# A minibinder against a bacterial histidine triad protein

The target was a bacterial histidine triad nucleotide-binding protein. Its binding site consisted mostly of loops, with some helix and strand residues, and offered both nonpolar and polar groups. The binder was a helical protein of 94 residues.

Target sequence: MGCLFCNIINGKTPATKVYEDDTVFAFEDIHPQAPVHVLIVPKIHAERIEDLNSNNSFMMADVFLAVKEVAKIKGIDQKGYRVIINNGKSSGQVIWHIHVHVLGGKDNLGPMLLR

Starting binder sequence: NHLSRKELQELAQEVVDVAAESAEESGITDEDVRNQFLAAVSYIAYRLLEQMQKGNEELVEKTKEALANTHEEFGVEYSEKIQELIDNFRSLVQ

Predicted starting complex, target first:
């Protein structure tokens, strides 16, 4: 079974790259919910947070370090941004590869959940 | 013609609708598998239209290949109707 984010990481599917290092890949979301909307994915495939273990958990530290780099690249580090992980079906996760949303670029990102 | 993001999303949905029919015909019954396939198709179709509009023919061909590869990876037959939609889109974005 295929994984869109693995294919983006390995270059089989084009994406607008924002940042990449040995352990993470970051690219622009095509349905931005804010002026800056970037997805950051670990290069190691894990579907959900529940799949993290002592062998792969280091990649989440690298993901959060990449959030800092992305925020700087996008110029949102000073004013701030929101970081969201949608984990599992109830959160609306559809692509079963852990990914972090970085949202920013406006003065008020709104409430944590819409009413 | 320079289509808006919303217009590109609407055209990409036509590809998604065909892919959904193909997934059903190919025997994809698991809802999570079907939804993951369709989300991938949605992403790739949008990127394809975007690259057609920018005139980047190398990326257009690579993105068409990604669309076909995604069908193969999920075990879904690649419909000739998708190729027809792609061909029609060229006149809409140029």
């Amino acid at each position: 079974m295929g994984c869109l984010f693995c294919n983006i990481i390995n270059g089989k599917t084009p994406a607008t790259k924002v940042y990449e290092d040995d352990t993470v890949f970051a690219f622009e979301d095509i349905h931005p919910q804010a002026p800056v909307h970037v997805l950051i994915v670990p290069k190691i495939h894990a579907e959900r947070i529940e799949d993290l273990n002592s062998n792969n958990s280091f990649m989440m530290a690298d993901v959060f370090l990449a959030v800092k780099e992305v925020a700087k690249i996008k110029g949102i580090d000073q004013k701030g941004y929101r970081v969201i992980i949608n984990n599992g079906k109830s959160s609306g996760q559809v692509i079963w590869h852990i990914h972090v949303h970085v949202l920013g670029g406006k003065d008020n990102l709104g409430p944590m959940l819409l009413r | 013609n320079h289509l808006s993001r919303k217009e590109l999303q609407e055209l990409a949905q036509e590809v998604v609708d065909v892919a959904a029919e193909s997934a059903e015909e190919s025997g994809i019954t698991d809802e999570d598998v079907r939804n993951q396939f369709l989300a991938a198709v949605s992403y790739i179709a949008y990127r394809l239209l975007e690259q057609m509009q920018k005139g980047n023919e190398e990326l257009v061909e690579k993105t068409k290949e990604a669309l076909a590869n995604t069908h193969e990876e999920f075990g879904v037959e690649y419909s000739e109707k998708i190729q027809e939609l792609i061909d029609n889109f060229r006149s809409l974005v140029q």

Each trial altered the working design, meaning the best design so far, and was judged against it. All structures and binding effects were predicted, not measured, and may be mistaken.

## Helix 2 and the target's loops

Trial 1 changed binder glutamine 36 to asparagine. In helix 2, Gln36 lay against target Ile95 and Trp96 and hydrogen-bonded to the Trp96 backbone. Computed binding held level, and glutamine stayed. The shorter Asn36 lost the hydrogen bond and only grazed this loop, but binder Asp32 and Val33 gained contact with Trp96, which may have compensated.

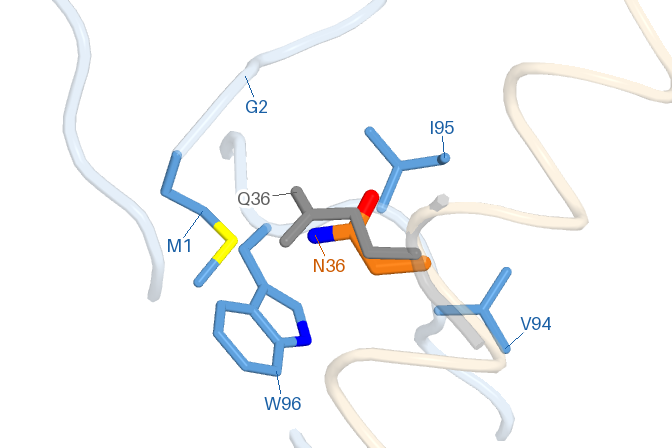
Glutamine 36 to asparagine near target Val94, Ile95 and Trp96, with the old side chain gray, the new one orange and target residues blue. Here and below, any dashes link polar atoms that lie close in one sampled model; the description keeps to bonds found in a majority of the models.

Trial 2 changed binder alanine 39 to tryptophan, replacing a methyl group in helix 2 that rested on target Ile95. The modelled interface deteriorated, and the substitution was dropped. Trp39 reached target His31, Val94 and Ile95, but binder Tyr43 lost its hydrogen bond to the backbone of target Pro14. The large, rigid ring probably disturbed how the helix sat, so touching more of the target did not mean fitting it better.

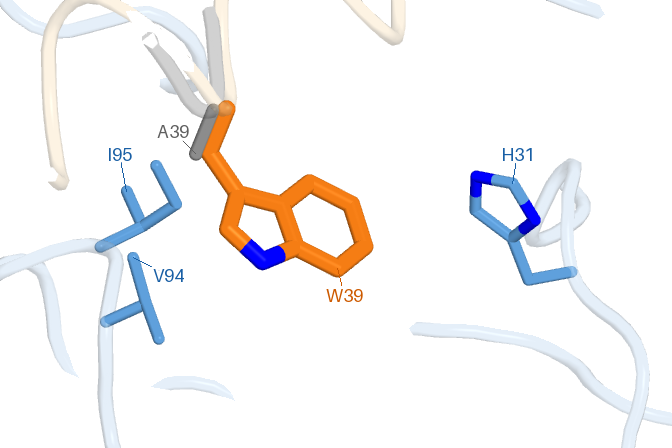
Alanine 39 to tryptophan, with target His31, Val94 and Ile95.

Trial 3 combined alanine 39 to serine with leucine 59 to methionine. Binder Ala39 touched target Ile95, while Leu59, in helix 3, touched target Pro14. Computed binding went down, and neither was kept. Met59 still met Pro14, whereas Ser39 only brushed the target. A hydroxyl may have suited the nonpolar patch poorly, or packing around Pro14 may have suffered, but the effects could not be separated.

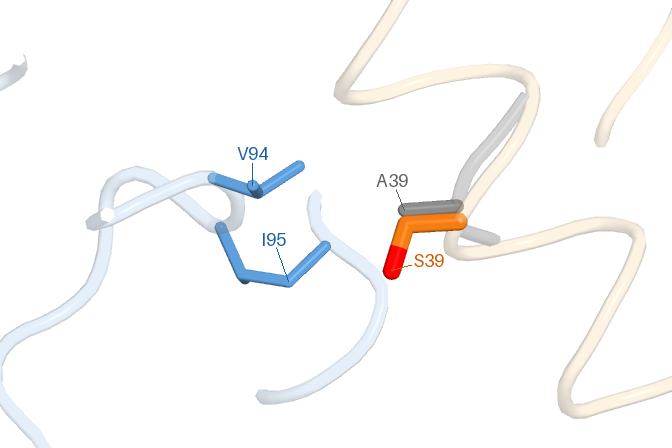
Alanine 39 to serine beside target Val94 and Ile95.

Trial 4 changed binder arginine 47 to tyrosine. Farther along helix 2, Arg47 contacted target Ala15 and hydrogen-bonded to target Thr16. The substitution was predicted to be helpful and entered the working design. Tyr47 gave up the hydrogen bond and lay against both Pro14 and Ala15. Aromatic rings often stack well on proline, and that packing plausibly outweighed a polar contact made by a flexible side chain.

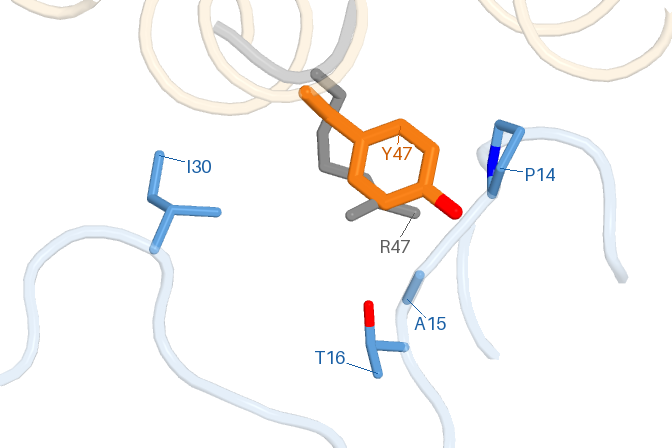
Arginine 47 to tyrosine among target Pro14, Ala15, Thr16 and Ile30.

Trial 5 paired glutamine 36 to glutamate with serine 42 to aspartate, both in helix 2. Binder Gln36 touched target Ile95 and hydrogen-bonded to the Trp96 backbone, while Ser42 scarcely reached target Ile30 and His31. The modelled interface improved, and both were carried forward. Glu36 kept the backbone bond and spread across Val94, Ile95 and Trp96, and Asp42 formed a hydrogen bond with His31. Carboxylates are good acceptors for backbone and histidine NH groups, so either substitution, or both, could have supplied the gain.

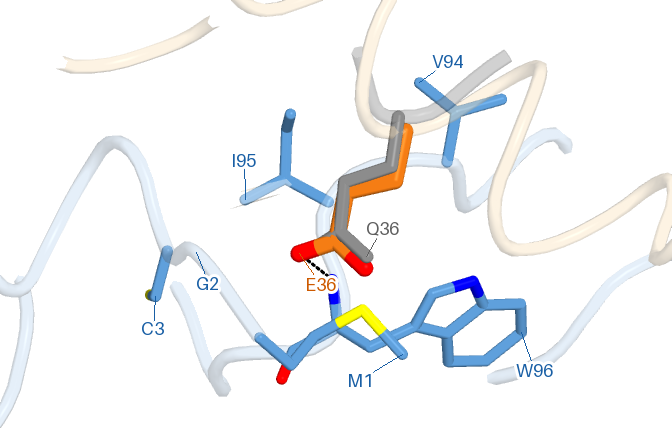
Glutamine 36 to glutamate near target Met1, Val94, Ile95 and Trp96.

## Around target Met1, Lys89 and Ile95

Trial 6 made the substitutions alanine 39 to serine and phenylalanine 74 to tryptophan. Binder Ala39 met target Ile95, and Phe74, in helix 3, covered target Met1 and Gly2. The pair was predicted to be harmless but was not adopted. Both new residues kept the same partners, so the larger ring apparently found nothing extra. Serine was tolerated in this setting, a caution against blaming it alone for trial 3.

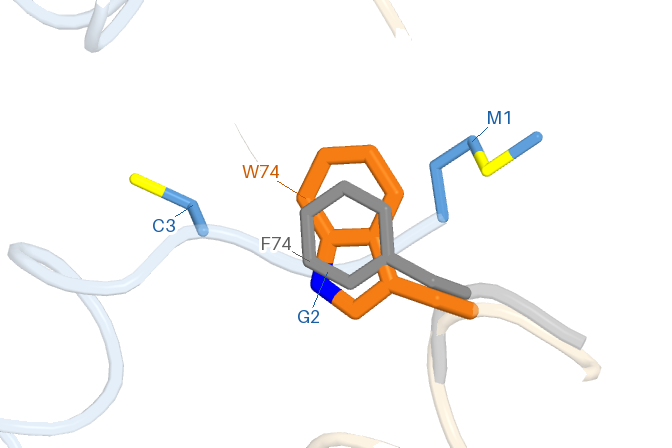
Phenylalanine 74 to tryptophan beside target Met1, Gly2 and Cys3.

Trial 7 changed glutamate 31 to glycine and alanine 39 to glutamine. Early in helix 2, binder Glu31 made only glancing contact with target Lys89, and Ala39 sat on target Ile95. Computed binding barely moved, leaving the working design unchanged. Gly31 had no lasting contact, while Gln39 touched target Val94 and Ile95. A slender, flexible side chain may have fitted where tryptophan did not.

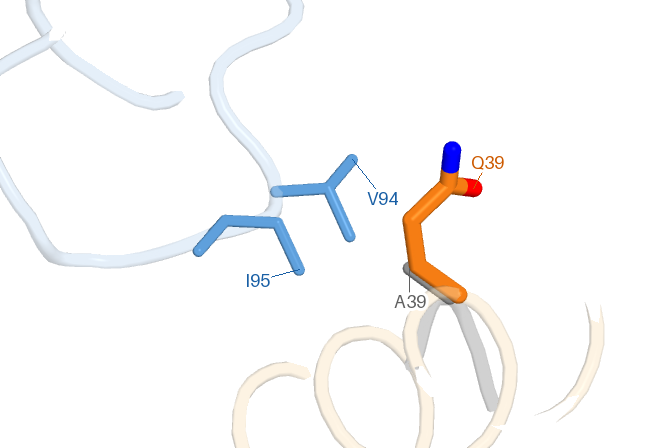
Alanine 39 to glutamine, with target Val94 and Ile95.

Trial 8 changed aspartate 32 to asparagine and valine 33 to isoleucine. In helix 2, binder Asp32 formed a salt bridge with target Lys89, and Val33 touched target Met1. By the model, the variant was about as likely to bind, and it was set aside. Ile33 preserved the nonpolar contact, but uncharged Asn32 lost the salt bridge. That ion pair may have been worth little, as is common when water competes for the charges.

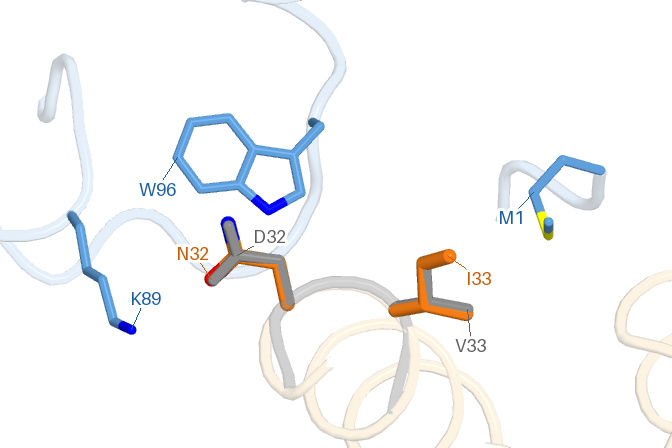
Aspartate 32 to asparagine and valine 33 to isoleucine near target Met1, Lys89 and Trp96.

## The target's Pro14 loop and Lys89

Trial 9 combined tyrosine 47 to phenylalanine with asparagine 88 to tyrosine. Binder Tyr47 by then contacted target Pro14, Ala15 and Ile30, while Asn88, in helix 4, had no regular partner on the target. The combination was computed to be neutral and was not retained. Phe47 kept the same contacts, and Tyr88 gained none, suggesting that the ring at position 47 mattered more than its hydroxyl.

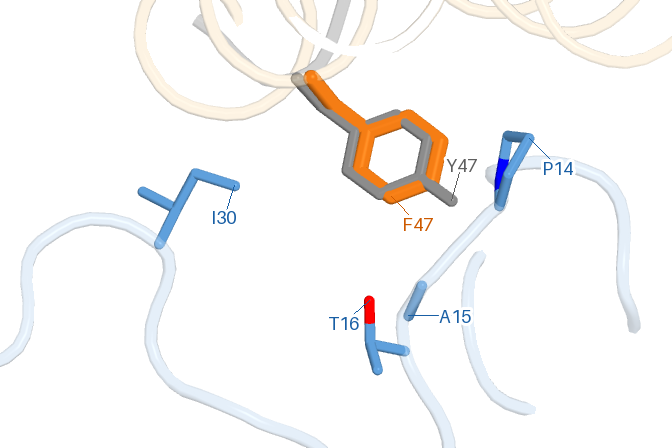
Tyrosine 47 to phenylalanine among target Pro14, Ala15, Thr16 and Ile30.

Trial 10 changed binder lysine 62 to leucine, at a helix 3 position that leaned on target Pro14. The modelled interface neither improved nor deteriorated, so lysine remained. Leu62 also touched Pro14, implying that hydrocarbon contact sufficed without the positive charge.

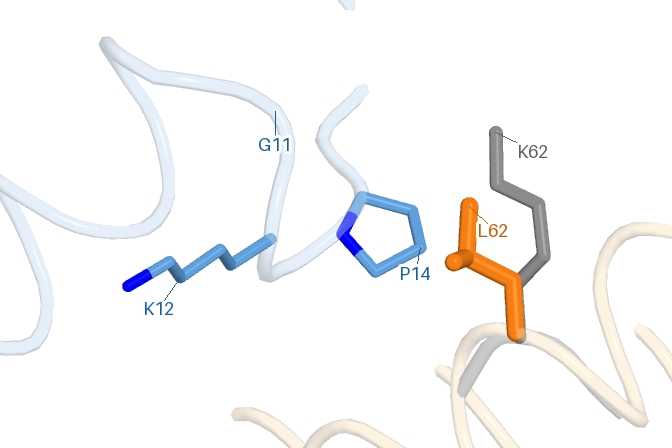
Lysine 62 to leucine near target Gly11, Lys12 and Pro14.

Trial 11 changed glutamate 31 to serine and aspartate 32 to leucine. Binder Glu31 skimmed target Lys89, with which Asp32 made its salt bridge. Computed binding stayed about the same, and neither was taken up. Ser31 made no stable contact, Leu32 lay against Lys89, and binder Ala39 lost touch with target Ile95. Removing both acids without an evident cost again suggested that charge pairing here was dispensable.

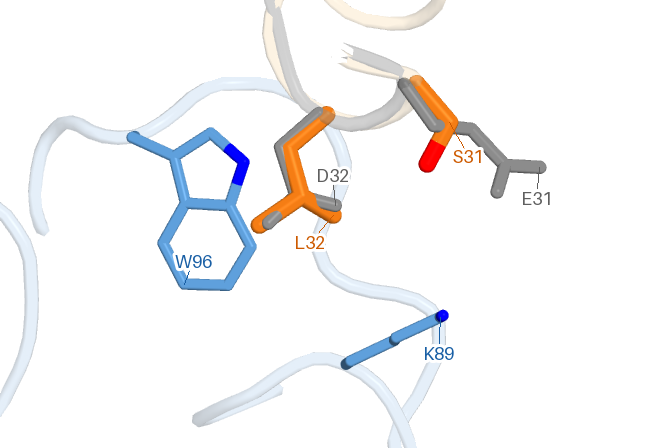
Aspartate 32 to leucine and glutamate 31 to serine, with target Lys89 and Trp96.

Trial 12 joined alanine 23 to leucine with tyrosine 47 to phenylalanine. Binder Ala23, in helix 1, did not engage the target, while Tyr47 covered target Pro14, Ala15 and Ile30. The pair was predicted to be harmless, and the working design stood. Leu23 stayed out of contact and Phe47 kept tyrosine's partners, further evidence that either ring could serve.

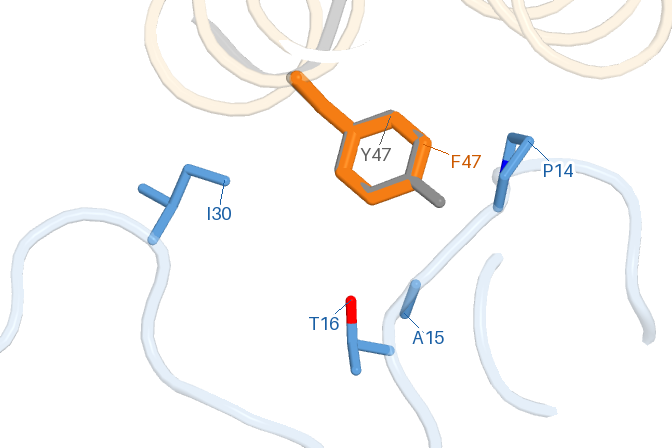
Tyrosine 47 to phenylalanine beside target Pro14, Ala15 and Ile30.

## The target's His31, Lys89 and amino-terminal region

Trial 13 changed glutamine 9 to methionine and threonine 63 to serine. Binder Gln9, in helix 1, touched and hydrogen-bonded to target His31, and Thr63, in helix 3, grazed target Pro14. The model found binding about equally likely, and both were left out. Met9 still touched His31 without the hydrogen bond, and Ser63 remained marginal. Nonpolar contact with the histidine ring may have been enough at position 9.

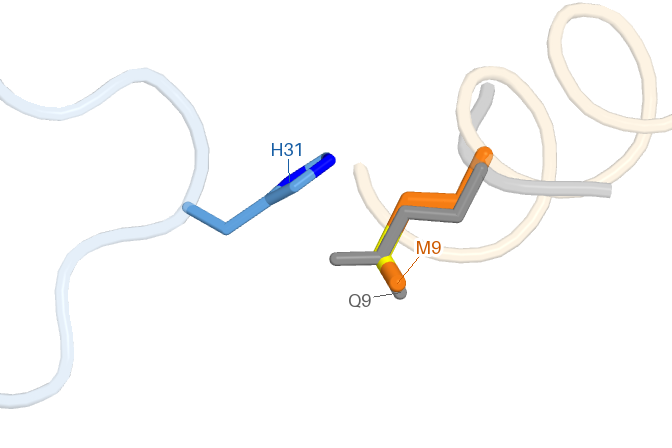
Glutamine 9 to methionine beside target His31.

Trial 14 changed binder aspartate 32 to glutamate, lengthening the salt-bridge partner of target Lys89. Computed binding was essentially unchanged, and aspartate stayed. Glu32 rested against target Trp96 instead, so preserving the charge did not preserve the ion pair, which once more seemed to matter little.

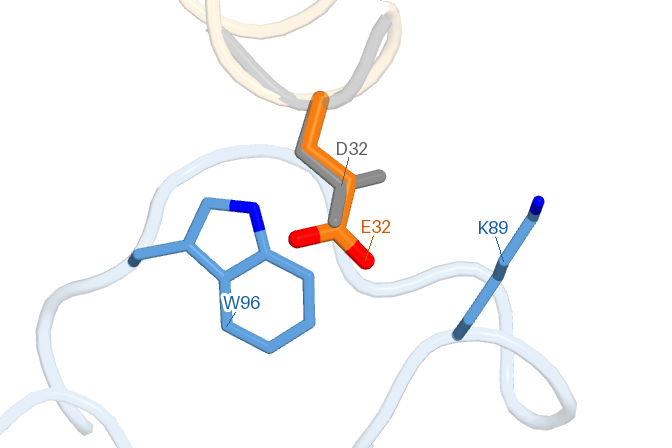
Aspartate 32 to glutamate near target Lys89 and Trp96.

Trial 15 changed binder asparagine 69 to histidine. From helix 3, Asn69 hardly reached target Asn7 and Lys12. The substitution was computed to be neutral and was not kept. His69 settled against Lys12, but contact with such a flexible side chain probably added little.

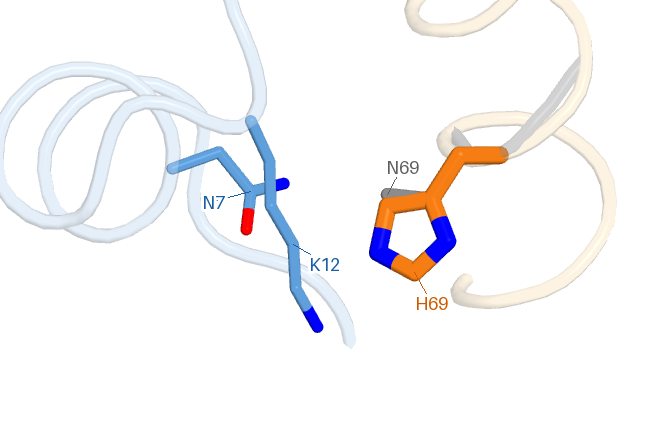
Asparagine 69 to histidine, with target Asn7 and Lys12.

Trial 16 combined arginine 5 to leucine with alanine 40 to glutamate. Binder Arg5, in helix 1, hydrogen-bonded to the backbone of target Ile30 and touched Pro32, while Ala40, in helix 2, met target Leu4. The pair was computed to be unfavorable and was discarded. Leu5 lost hold of the target, and binder Gln9 also lost its contacts with target His31. Glu40 touched target Cys3 and Leu4 and hydrogen-bonded to the Leu4 backbone. Helix 1 may have lost an anchor, or a larger, charged residue may have fitted poorly against Leu4, but neither substitution was tested alone.

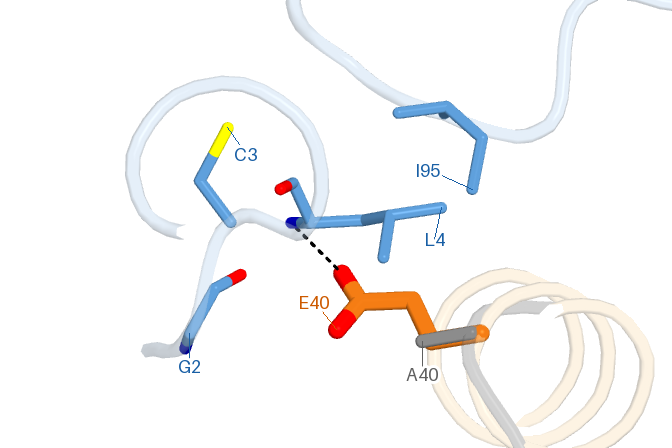
Alanine 40 to glutamate among target Gly2, Cys3, Leu4 and Ile95.

## The interface as a whole

The best design came from trial 5 and carried glutamine 36 to glutamate, serine 42 to aspartate and arginine 47 to tyrosine. By the model, it was far more likely to bind than the starting design, and its interface was predicted with confidence.

Final binder sequence: NHLSRKELQELAQEVVDVAAESAEESGITDEDVRNEFLAAVDYIAYYLLEQMQKGNEELVEKTKEALANTHEEFGVEYSEKIQELIDNFRSLVQ

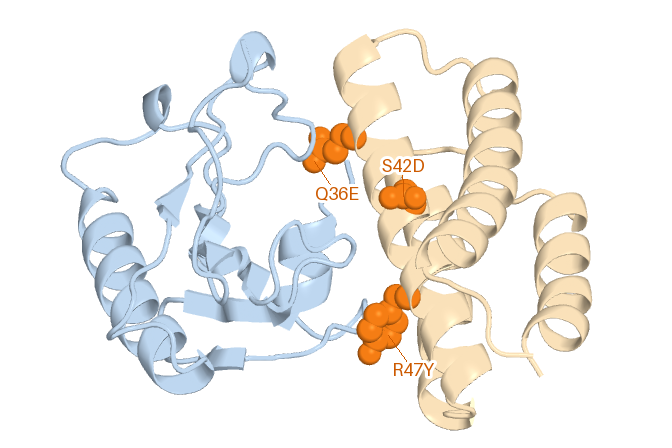
The final complex, with the target pale blue, the binder pale orange and the side chains that differ from the start as orange spheres.

Helix 2 carried most of the modelled interface. Binder Tyr43, Ile44 and Tyr46, though never varied, together covered target Leu4, Ile8, Thr13, Ile30 and His31, with helices 1 and 3 adding support. The predictions favored an aromatic ring at binder position 47 against target Pro14 and Ala15. They also favored, as a pair, Glu36 at the target's Trp96 loop and Asp42 beside target His31. Binder positions 9, 31, 32, 33, 62, 69 and 74 accepted the alternatives tried without predicted gain.

The predictions argued against a bulky ring at position 39 and against replacing Arg5 while placing glutamate at position 40. With less certainty about the individual residues, they favored keeping Leu59, small side chains at positions 39 and 40, and an arginine at position 5 to reach the backbone of target Ile30.